# Sequence edits to a minibinder against ribonuclease VapC49

The target is ribonuclease VapC49 from Atribacteria, or possibly one domain of it.

Target sequence: MIAYFDTSALIKFYIDEKDSDLVKETVKSSEVVFTSKISYVEMFSVFSRIKRDQAITENDYRRILKSFIVDWESYAVIEITNRILNISSQLFEFYPLRSLDALHLGSALFTQKEVDEDIAFVCFDNRLWKAAKEENFKVIPESLND

Starting binder sequence: MKKNKKQWDESFKLLAEIAVKMIKFLKRFGDDDDDDDDDEEIEKRYGRVQRYLYKILARIAKELKQ

Co-folded model of the target and the binder:
Amino acid sequence: MIAYFDTSALIKFYIDEKDSDLVKETVKSSEVVFTSKISYVEMFSVFSRIKRDQAITENDYRRILKSFIVDWESYAVIEITNRILNISSQLFEFYPLRSLDALHLGSALFTQKEVDEDIAFVCFDNRLWKAAKEENFKVIPESLND
Amino acid sequence: MKKNKKQWDESFKLLAEIAVKMIKFLKRFGDDDDDDDDDEEIEKRYGRVQRYLYKILARIAKELKQ
């Protein structure tokens, strides 16, 4: 499949937590993984927070960060263009999204149109997941847990 | 017209990037733990990538037609 991952999905690939097995299976089943260029900064922010909260060791933090930097070269990273900014900014008329969530959804909408293929949208944020479903993406997971 | 040429250049750049990343992704995530993958599973993964690459080429060919 072709899949778009937001940061809530990407983090589960690197940090062992709820739904990590589903995310790892999704990556294995994919031929390409799309994400936004902003995910790079978001991932560093999340890894740093998890370390500060002592949910991972310093050694695990360094190992995970190195792994992410290497993997980044294999993700199809969508640039933040004016076209994507225009798509993303219109989404606030329909969905109660945070700014970066709208950027993710706008990037996925642009990508799906350009590749002319159905893209699975992978995320674990409730508002973004619902908006992606309303935009007729195949959503992963099929239902969100508490 | 300038808009159309710019749109073609952006679409071509994206399509080329996707083709490169499908190959890199398969190398990075596709085969590392699969010592016992049978030839059928390998052919299925290769076949899906090949199908996407052919679709990309067909899109490019269509856009070059007048």

All structures and binding changes described here are computational predictions, and none is an experimental observation.

Trial 1. In the E10Y variant, the predicted interaction with the target is roughly preserved. Glu10, in the binder's first helix, forms a salt bridge with the target's Arg83, whereas the uncharged tyrosine finds no lasting partner. This ion pair therefore seems dispensable. The starting design remains the incumbent, the best design so far and the one to which the next edits are applied.

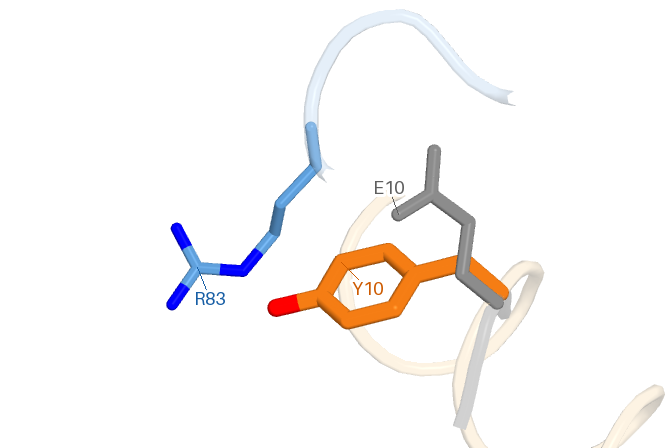
E10Y beside the target's Arg83, with the old side chain in gray, the new one in orange and the target in blue. Each close-up shows one of several predicted models, with close polar atoms joined by dashes; the text follows the consensus of the predictions, so the two can differ.

Trial 2. F25H/R59N makes predicted binding stronger. In the first helix, Phe25 rests against the target's Val27, Ser30, Glu31, Val32, Val33 and Tyr75. Histidine keeps much of this contact and adds hydrogen bonds to the backbone of Val27 and Ser30, which a phenyl ring cannot form. In the second helix, Arg59 bonds to the backbone of the target's Glu114, while asparagine only grazes Val115 and Asp116. The binder's Lys3 also gains a salt bridge with Glu114. The histidine bonds are a plausible source of the gain, but neither edit is tested alone. Both enter the incumbent.

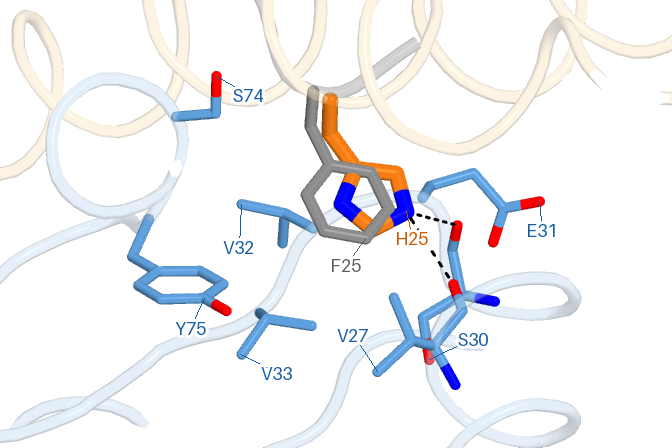
F25H with the target's Val27, Ser30, Glu31, Val32, Val33 and Tyr75.

Trial 3. Adding Q7H/R48T to the binder is expected to make binding little different. Histidine at position 7 lies more fully against the target's Arg83 than glutamine does. Threonine, short and neutral, gives up the salt bridge from Arg48 to the target's Glu31. Elsewhere, the binder's Arg45 reaches Glu31 and its Arg51 pairs with the target's Glu117, perhaps compensating for this loss and for that of the Lys3 salt bridge. The incumbent stands.

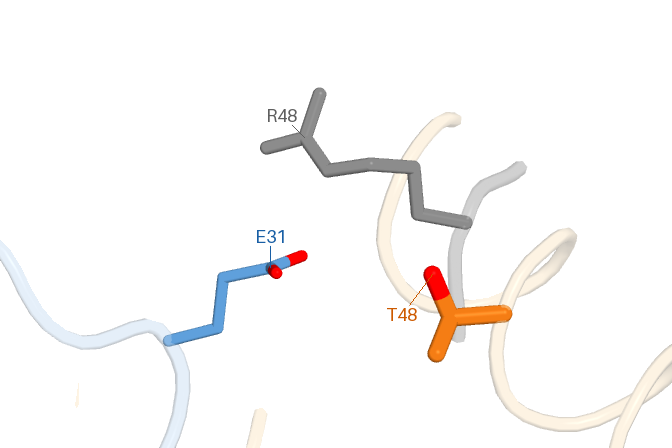
R48T and the target's Glu31, with the old binder superimposed on the new pose.

Trial 4. In the E17A/F29L variant, the modelled interaction is greatly weakened. In the incumbent's first helix, Glu17 lies against the target's Ala76 and hydrogen-bonds to the backbone of Val77, while Phe29 meets Phe13, Val27, Asp71, Ser74 and Tyr75. Alanine has no side-chain group to make that bond, and leucine lacks the broad aromatic face. The variant cannot be placed reliably on the target, so its contacts are unknown, and the edits are dropped.

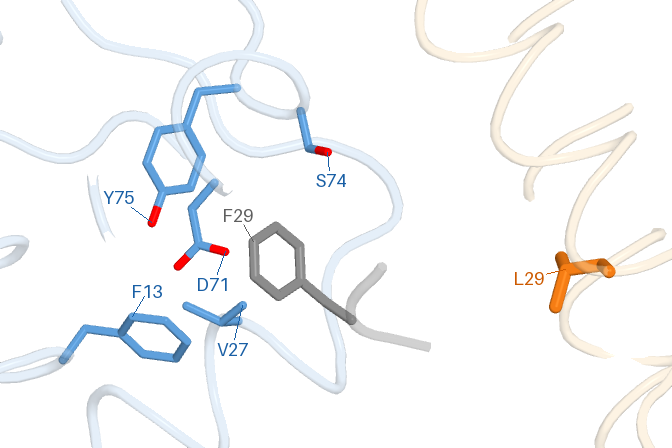
F29L, overlaid on the earlier design's pose, with the target's Phe13, Val27, Asp71, Ser74 and Tyr75.

Trial 5. Q7E/F29L leaves predicted binding about the same. Glu7 settles against the target's Arg83 and hydrogen-bonds to it through the binder's backbone. Leu29 abandons the whole patch that phenylalanine covers and touches the target's Lys28 instead. Since F29L is tolerated here, the failure in trial 4 more probably stems from E17A or from the combination, although Glu7 could be masking a cost. The incumbent is retained.

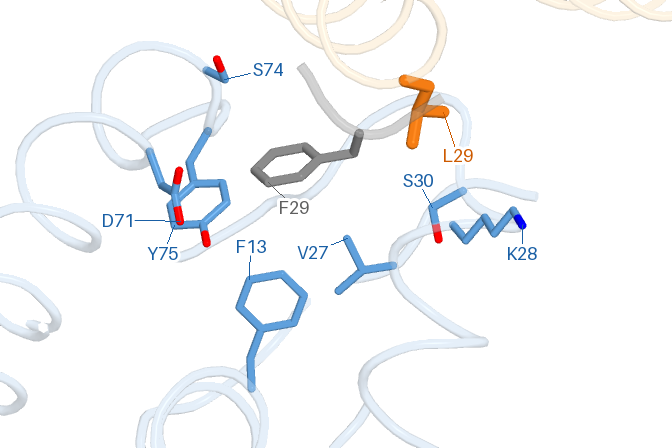
F29L with the target's Phe13, Val27, Lys28, Asp71, Ser74 and Tyr75.

Trial 6. Adding K6E should, by the prediction, make little difference to binding. Lys6, in the first helix, only brushes the target's Asn82, and glutamate makes no persistent contact. Tolerance of a charge reversal suggests a position at the margin of the interface. The edit is not kept.

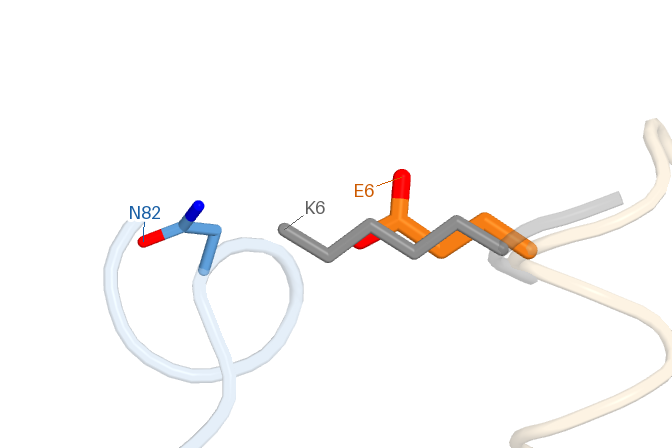
K6E near the target's Asn82.

Trial 7. In the K24T/K55R variant, the computed interaction is essentially preserved. Threonine in the first helix still touches the target's Ser74, and arginine in the second reproduces the salt bridge from Lys55 to the target's Glu117. Each replacement appears to do the job of the original, and neither is carried forward.

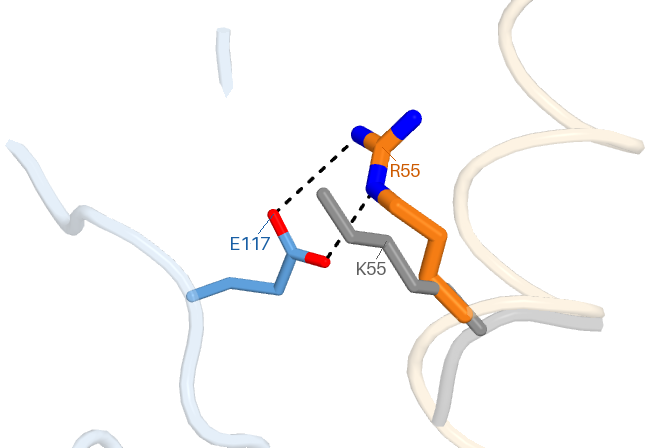
K55R and the target's Glu117.

Trial 8. S11T makes predicted binding stronger. Threonine retains the hydroxyl through which Ser11, in the first helix, hydrogen-bonds to the target's Glu114. Farther away, the binder's Gln7 gains a backbone hydrogen bond to Arg83, and its Asn59 bonds to the backbone of Asp116. The added methyl group may restrain the hydroxyl or adjust how the helix sits, though the local contact alone does not explain the gain. Thr11 joins the incumbent.

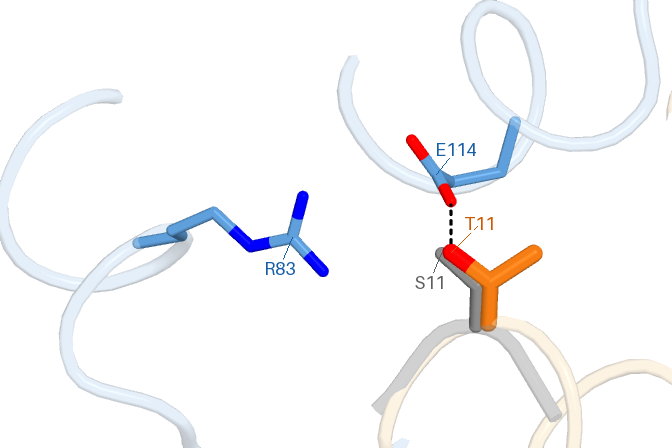
S11T with the target's Arg83 and Glu114.

Trial 9. Adding E17R/R28E/V49Q is expected to make binding far weaker. The edits reverse the charge of Glu17, which bonds to the backbone of the target's Val77, and of Arg28, which pairs with the target's Asp71. They also replace Val49, which touches the target's Glu31, with a longer polar residue. No dependable bound arrangement emerges. Repulsion from Asp71 and loss of the Val77 bond are both plausible causes, but they cannot be separated. The variant is discarded.

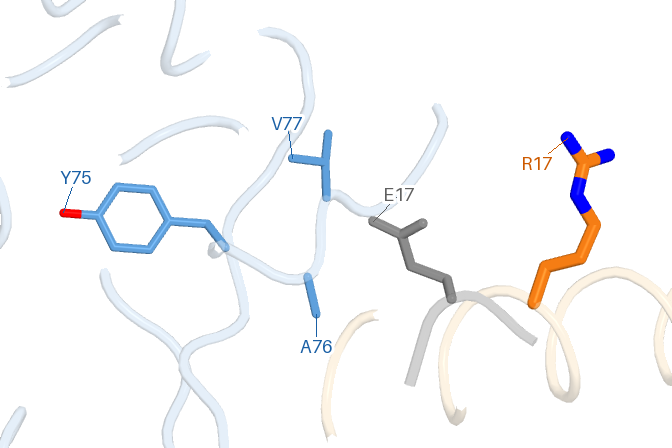
E17R, overlaid on the earlier design's pose, with the target's Tyr75, Ala76 and Val77.

Trial 10. In the K3Y variant, the predicted interaction is greatly weakened. Lys3, in the binder's N-terminal loop, forms a salt bridge with the target's Glu114, despite lying near the similarly charged Arg83. Tyrosine touches and hydrogen-bonds to Glu114 but offers no complementary charge. The binder's Ile56 and Asn59 also lose their contacts with the target's Val115. Because trial 3 loses the same salt bridge without penalty, this wider shift may be part of the cost. Lys3 stays.

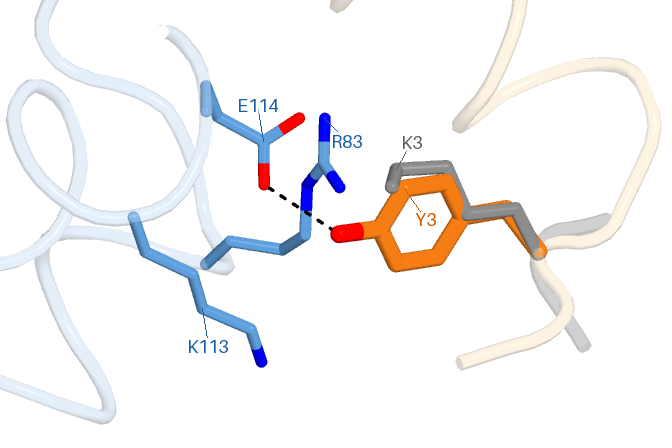
K3Y with the target's Arg83, Lys113 and Glu114.

Trial 11. E17Y/D32V/Y52H makes modelled binding weaker. Tyr17 keeps the contacts with the target's Ala76 and Val77, and the loop residue Val32 gives up only a faint contact with the target's Lys28. In the second helix, His52 meets the target's Met1, Ile2 and Glu31, as tyrosine does, and adds a hydrogen bond to Glu117. These local changes hardly explain the decline, which may reflect the lost contacts of the binder's Lys3 with Glu114 and Gln7 with Arg83. None of the edits is kept.

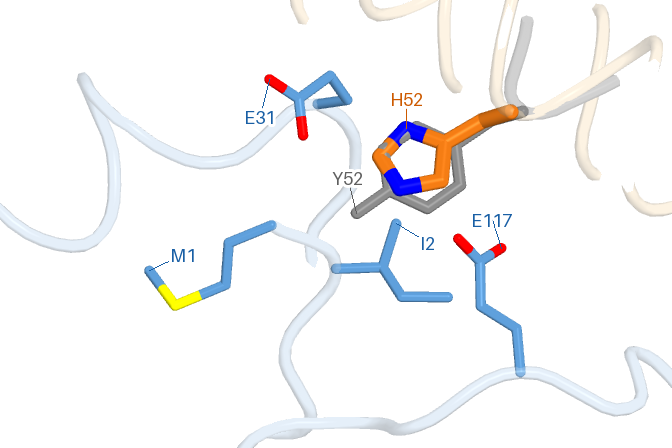
Y52H with the target's Met1, Ile2, Glu31 and Glu117.

Trial 12. Adding Q7E/E17Q/Y52L is predicted to make binding tighter. Glu7 remains against the target's Arg83, though without the backbone hydrogen bond. Gln17 preserves the contact with Ala76 and the bond to the Val77 backbone, so that bond needs no negative charge. Leu52 releases the target's Met1 but keeps Ile2 and Glu31, and the binder's Lys21 regains a hydrogen bond to the backbone of Glu73. A compact leucine beside Ile2 and a neutral residue against the target's strand may fit better, but credit cannot be assigned. All three edits pass into the incumbent.

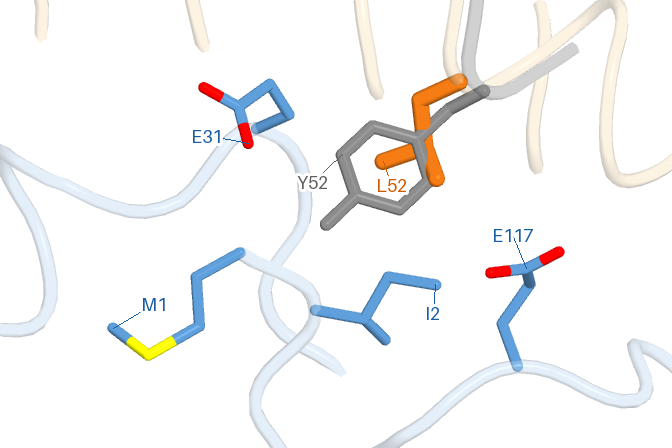
Y52L with the target's Met1, Ile2, Glu31 and Glu117.

Trial 13. In the R51Y variant, the computed interaction is weakened. Arg51, in the second helix, has no regular partner, and tyrosine only skims the target's Glu117. However, the binder's Val49 and Leu52 lose the target's Glu31, and Asn59 loses its bond to Val115. The effect seems indirect, perhaps through a repositioned helix or reduced positive charge near an acidic surface. Arg51 is retained.

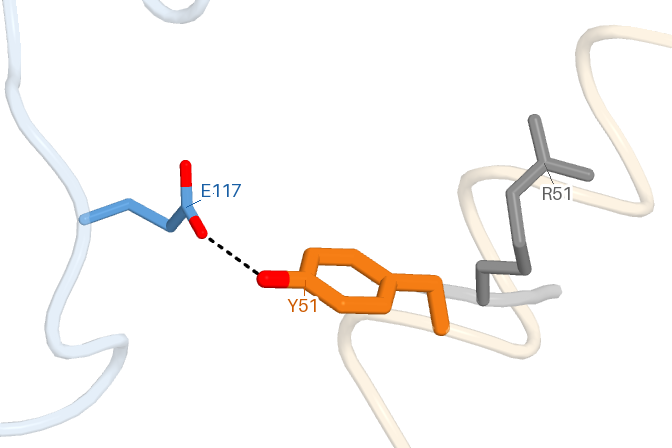
R51Y and the target's Glu117, with the old binder superimposed on the new pose.

Trial 14. N59K makes predicted binding much weaker. By now Asn59 hydrogen-bonds to the backbone of the target's Val115 and Asp116, and also to Glu117. Lysine makes only glancing contact with Glu114 and Val115, and the binder's Ile56 loses Val115. Although this part of the target is acidic, it appears to prefer a short amide that fits its backbone to a long, flexible cation. The edit is rejected.

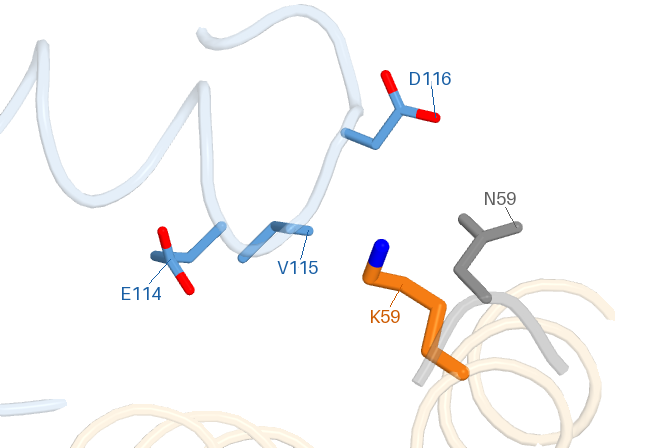
N59K and the target's Glu114, Val115 and Asp116, with the old binder superimposed on the new pose.

Trial 15. Adding K3Y/K24A is expected to make binding far weaker. Ala24 still touches the target's Ser74, while Tyr3 again trades the salt bridge with Glu114 for a hydrogen bond, and the binder's Asn59 loses its bond to Asp116. Given trial 10, K3Y is the likelier cause. The incumbent is unchanged.

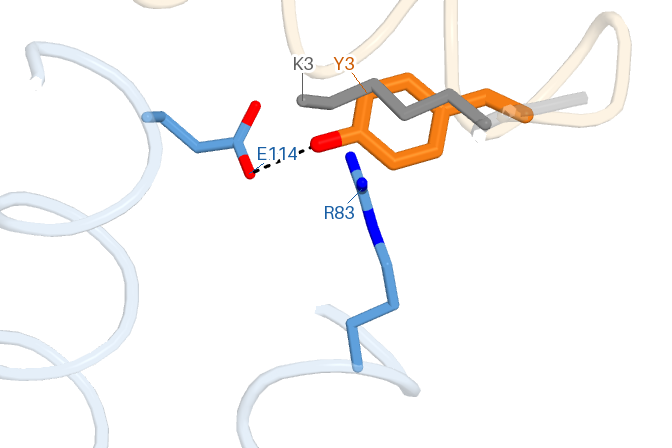
K3Y with the target's Arg83 and Glu114.

Trial 16. In the K3Y/I18T/N59K variant, the modelled interaction is weakened. Tyr3 hydrogen-bonds to the target's Glu114 in place of the salt bridge, and Thr18 keeps isoleucine's contact with the target's Phe34. Lys59 exchanges the asparagine network for a bond to the Glu114 backbone, as arginine made in the starting design. The decline is smaller than for K3Y or N59K alone, so the penalties do not simply add. This variant is also set aside.

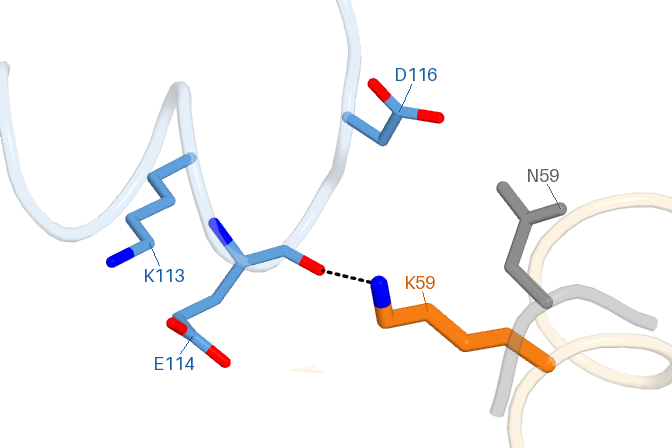
N59K and the target's Lys113, Glu114 and Asp116, with the old binder superimposed on the new pose.

Trial 17. K3Y/K6E/R51Y makes predicted binding weaker. Glu6 now hydrogen-bonds to the target's Asn82, but Tyr3 scarcely reaches Glu114 and Tyr51 scarcely reaches Glu117. The binder's Ile18 loses the target's Phe34, and Val49 and Leu52 lose Glu31, as in trial 13. The new bond apparently cannot offset two edits that are each unfavorable alone, and the incumbent holds.

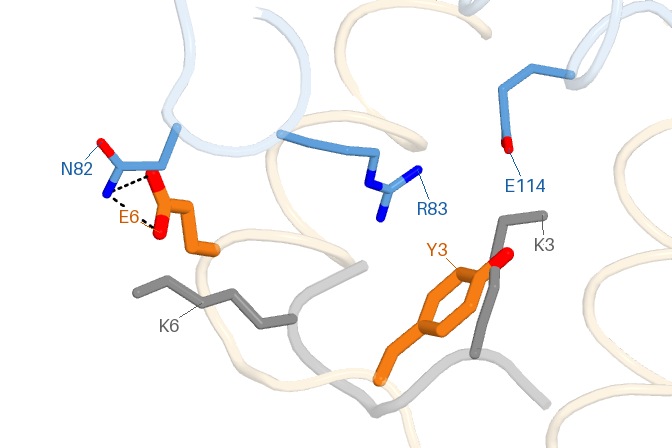
K3Y and K6E with the target's Asn82, Arg83 and Glu114.

Trial 18. Adding I56F is predicted to make binding far weaker. Ile56, in the second helix, lies against the target's Val115. Phenylalanine keeps this contact and extends to Glu114, but the nearby binder residue Asn59 loses its hydrogen bonds to Asp116 and Glu117. The larger ring probably pushes the helix away from the target's loop, and the edit is dropped.

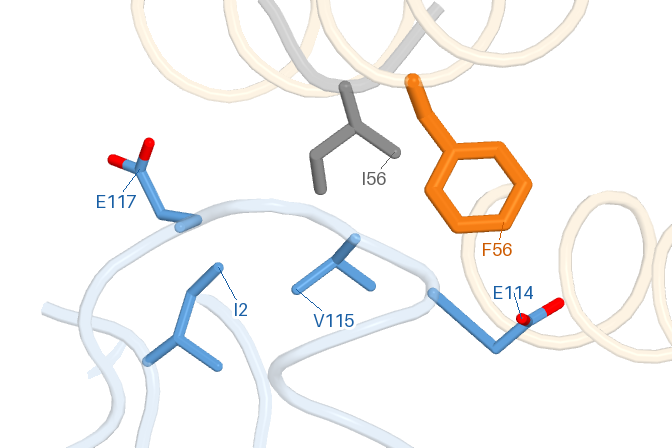
I56F with the target's Ile2, Glu114, Val115 and Glu117.

The best design overall is that of trial 12, carrying Q7E/S11T/E17Q/F25H/Y52L/R59N. It is predicted to bind far more strongly than the starting design, and its interface is modelled with confidence.

Final binder sequence: MKKNKKEWDETFKLLAQIAVKMIKHLKRFGDDDDDDDDDEEIEKRYGRVQRLLYKILANIAKELKQ

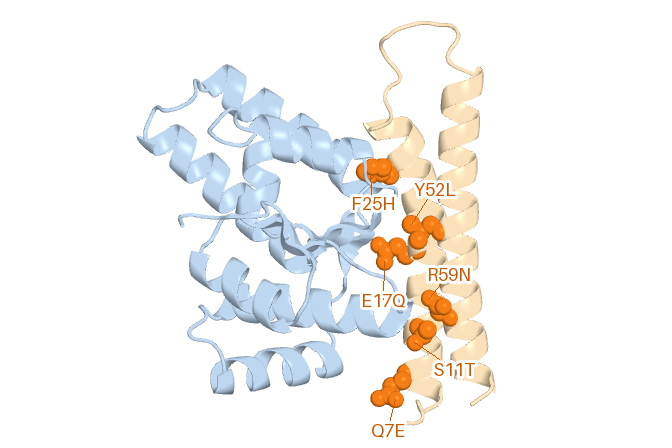
The final complex, with the target in pale blue, the binder in pale orange and the side chains that differ from the start as orange spheres.

The predictions most clearly favor a close fit to the target's segment from Glu114 to Glu117. On the binder, this means lysine at position 3 and threonine at 11 to engage Glu114, a compact aliphatic residue at 56 against Val115, and asparagine at 59 to bond with the backbone. Single edits argue against tyrosine at 3 or 51, phenylalanine at 56 and lysine at 59.

Elsewhere the evidence comes from combined edits and is less certain. The predictions favor side chains that hydrogen-bond to the target's backbone, notably glutamine at binder position 17 for Val77 and histidine at 25 for Val27 and Ser30, together with leucine at 52 beside Ile2. Alanine or arginine at 17 and an acid at 28, opposite the target's Asp71, appear only in variants with much weaker predicted binding and are best avoided. The binder's Leu14, Lys21 and Met22 also line the interface but remain untested, while positions 6, 10, 24 and 48 tolerate some substitution with little predicted change.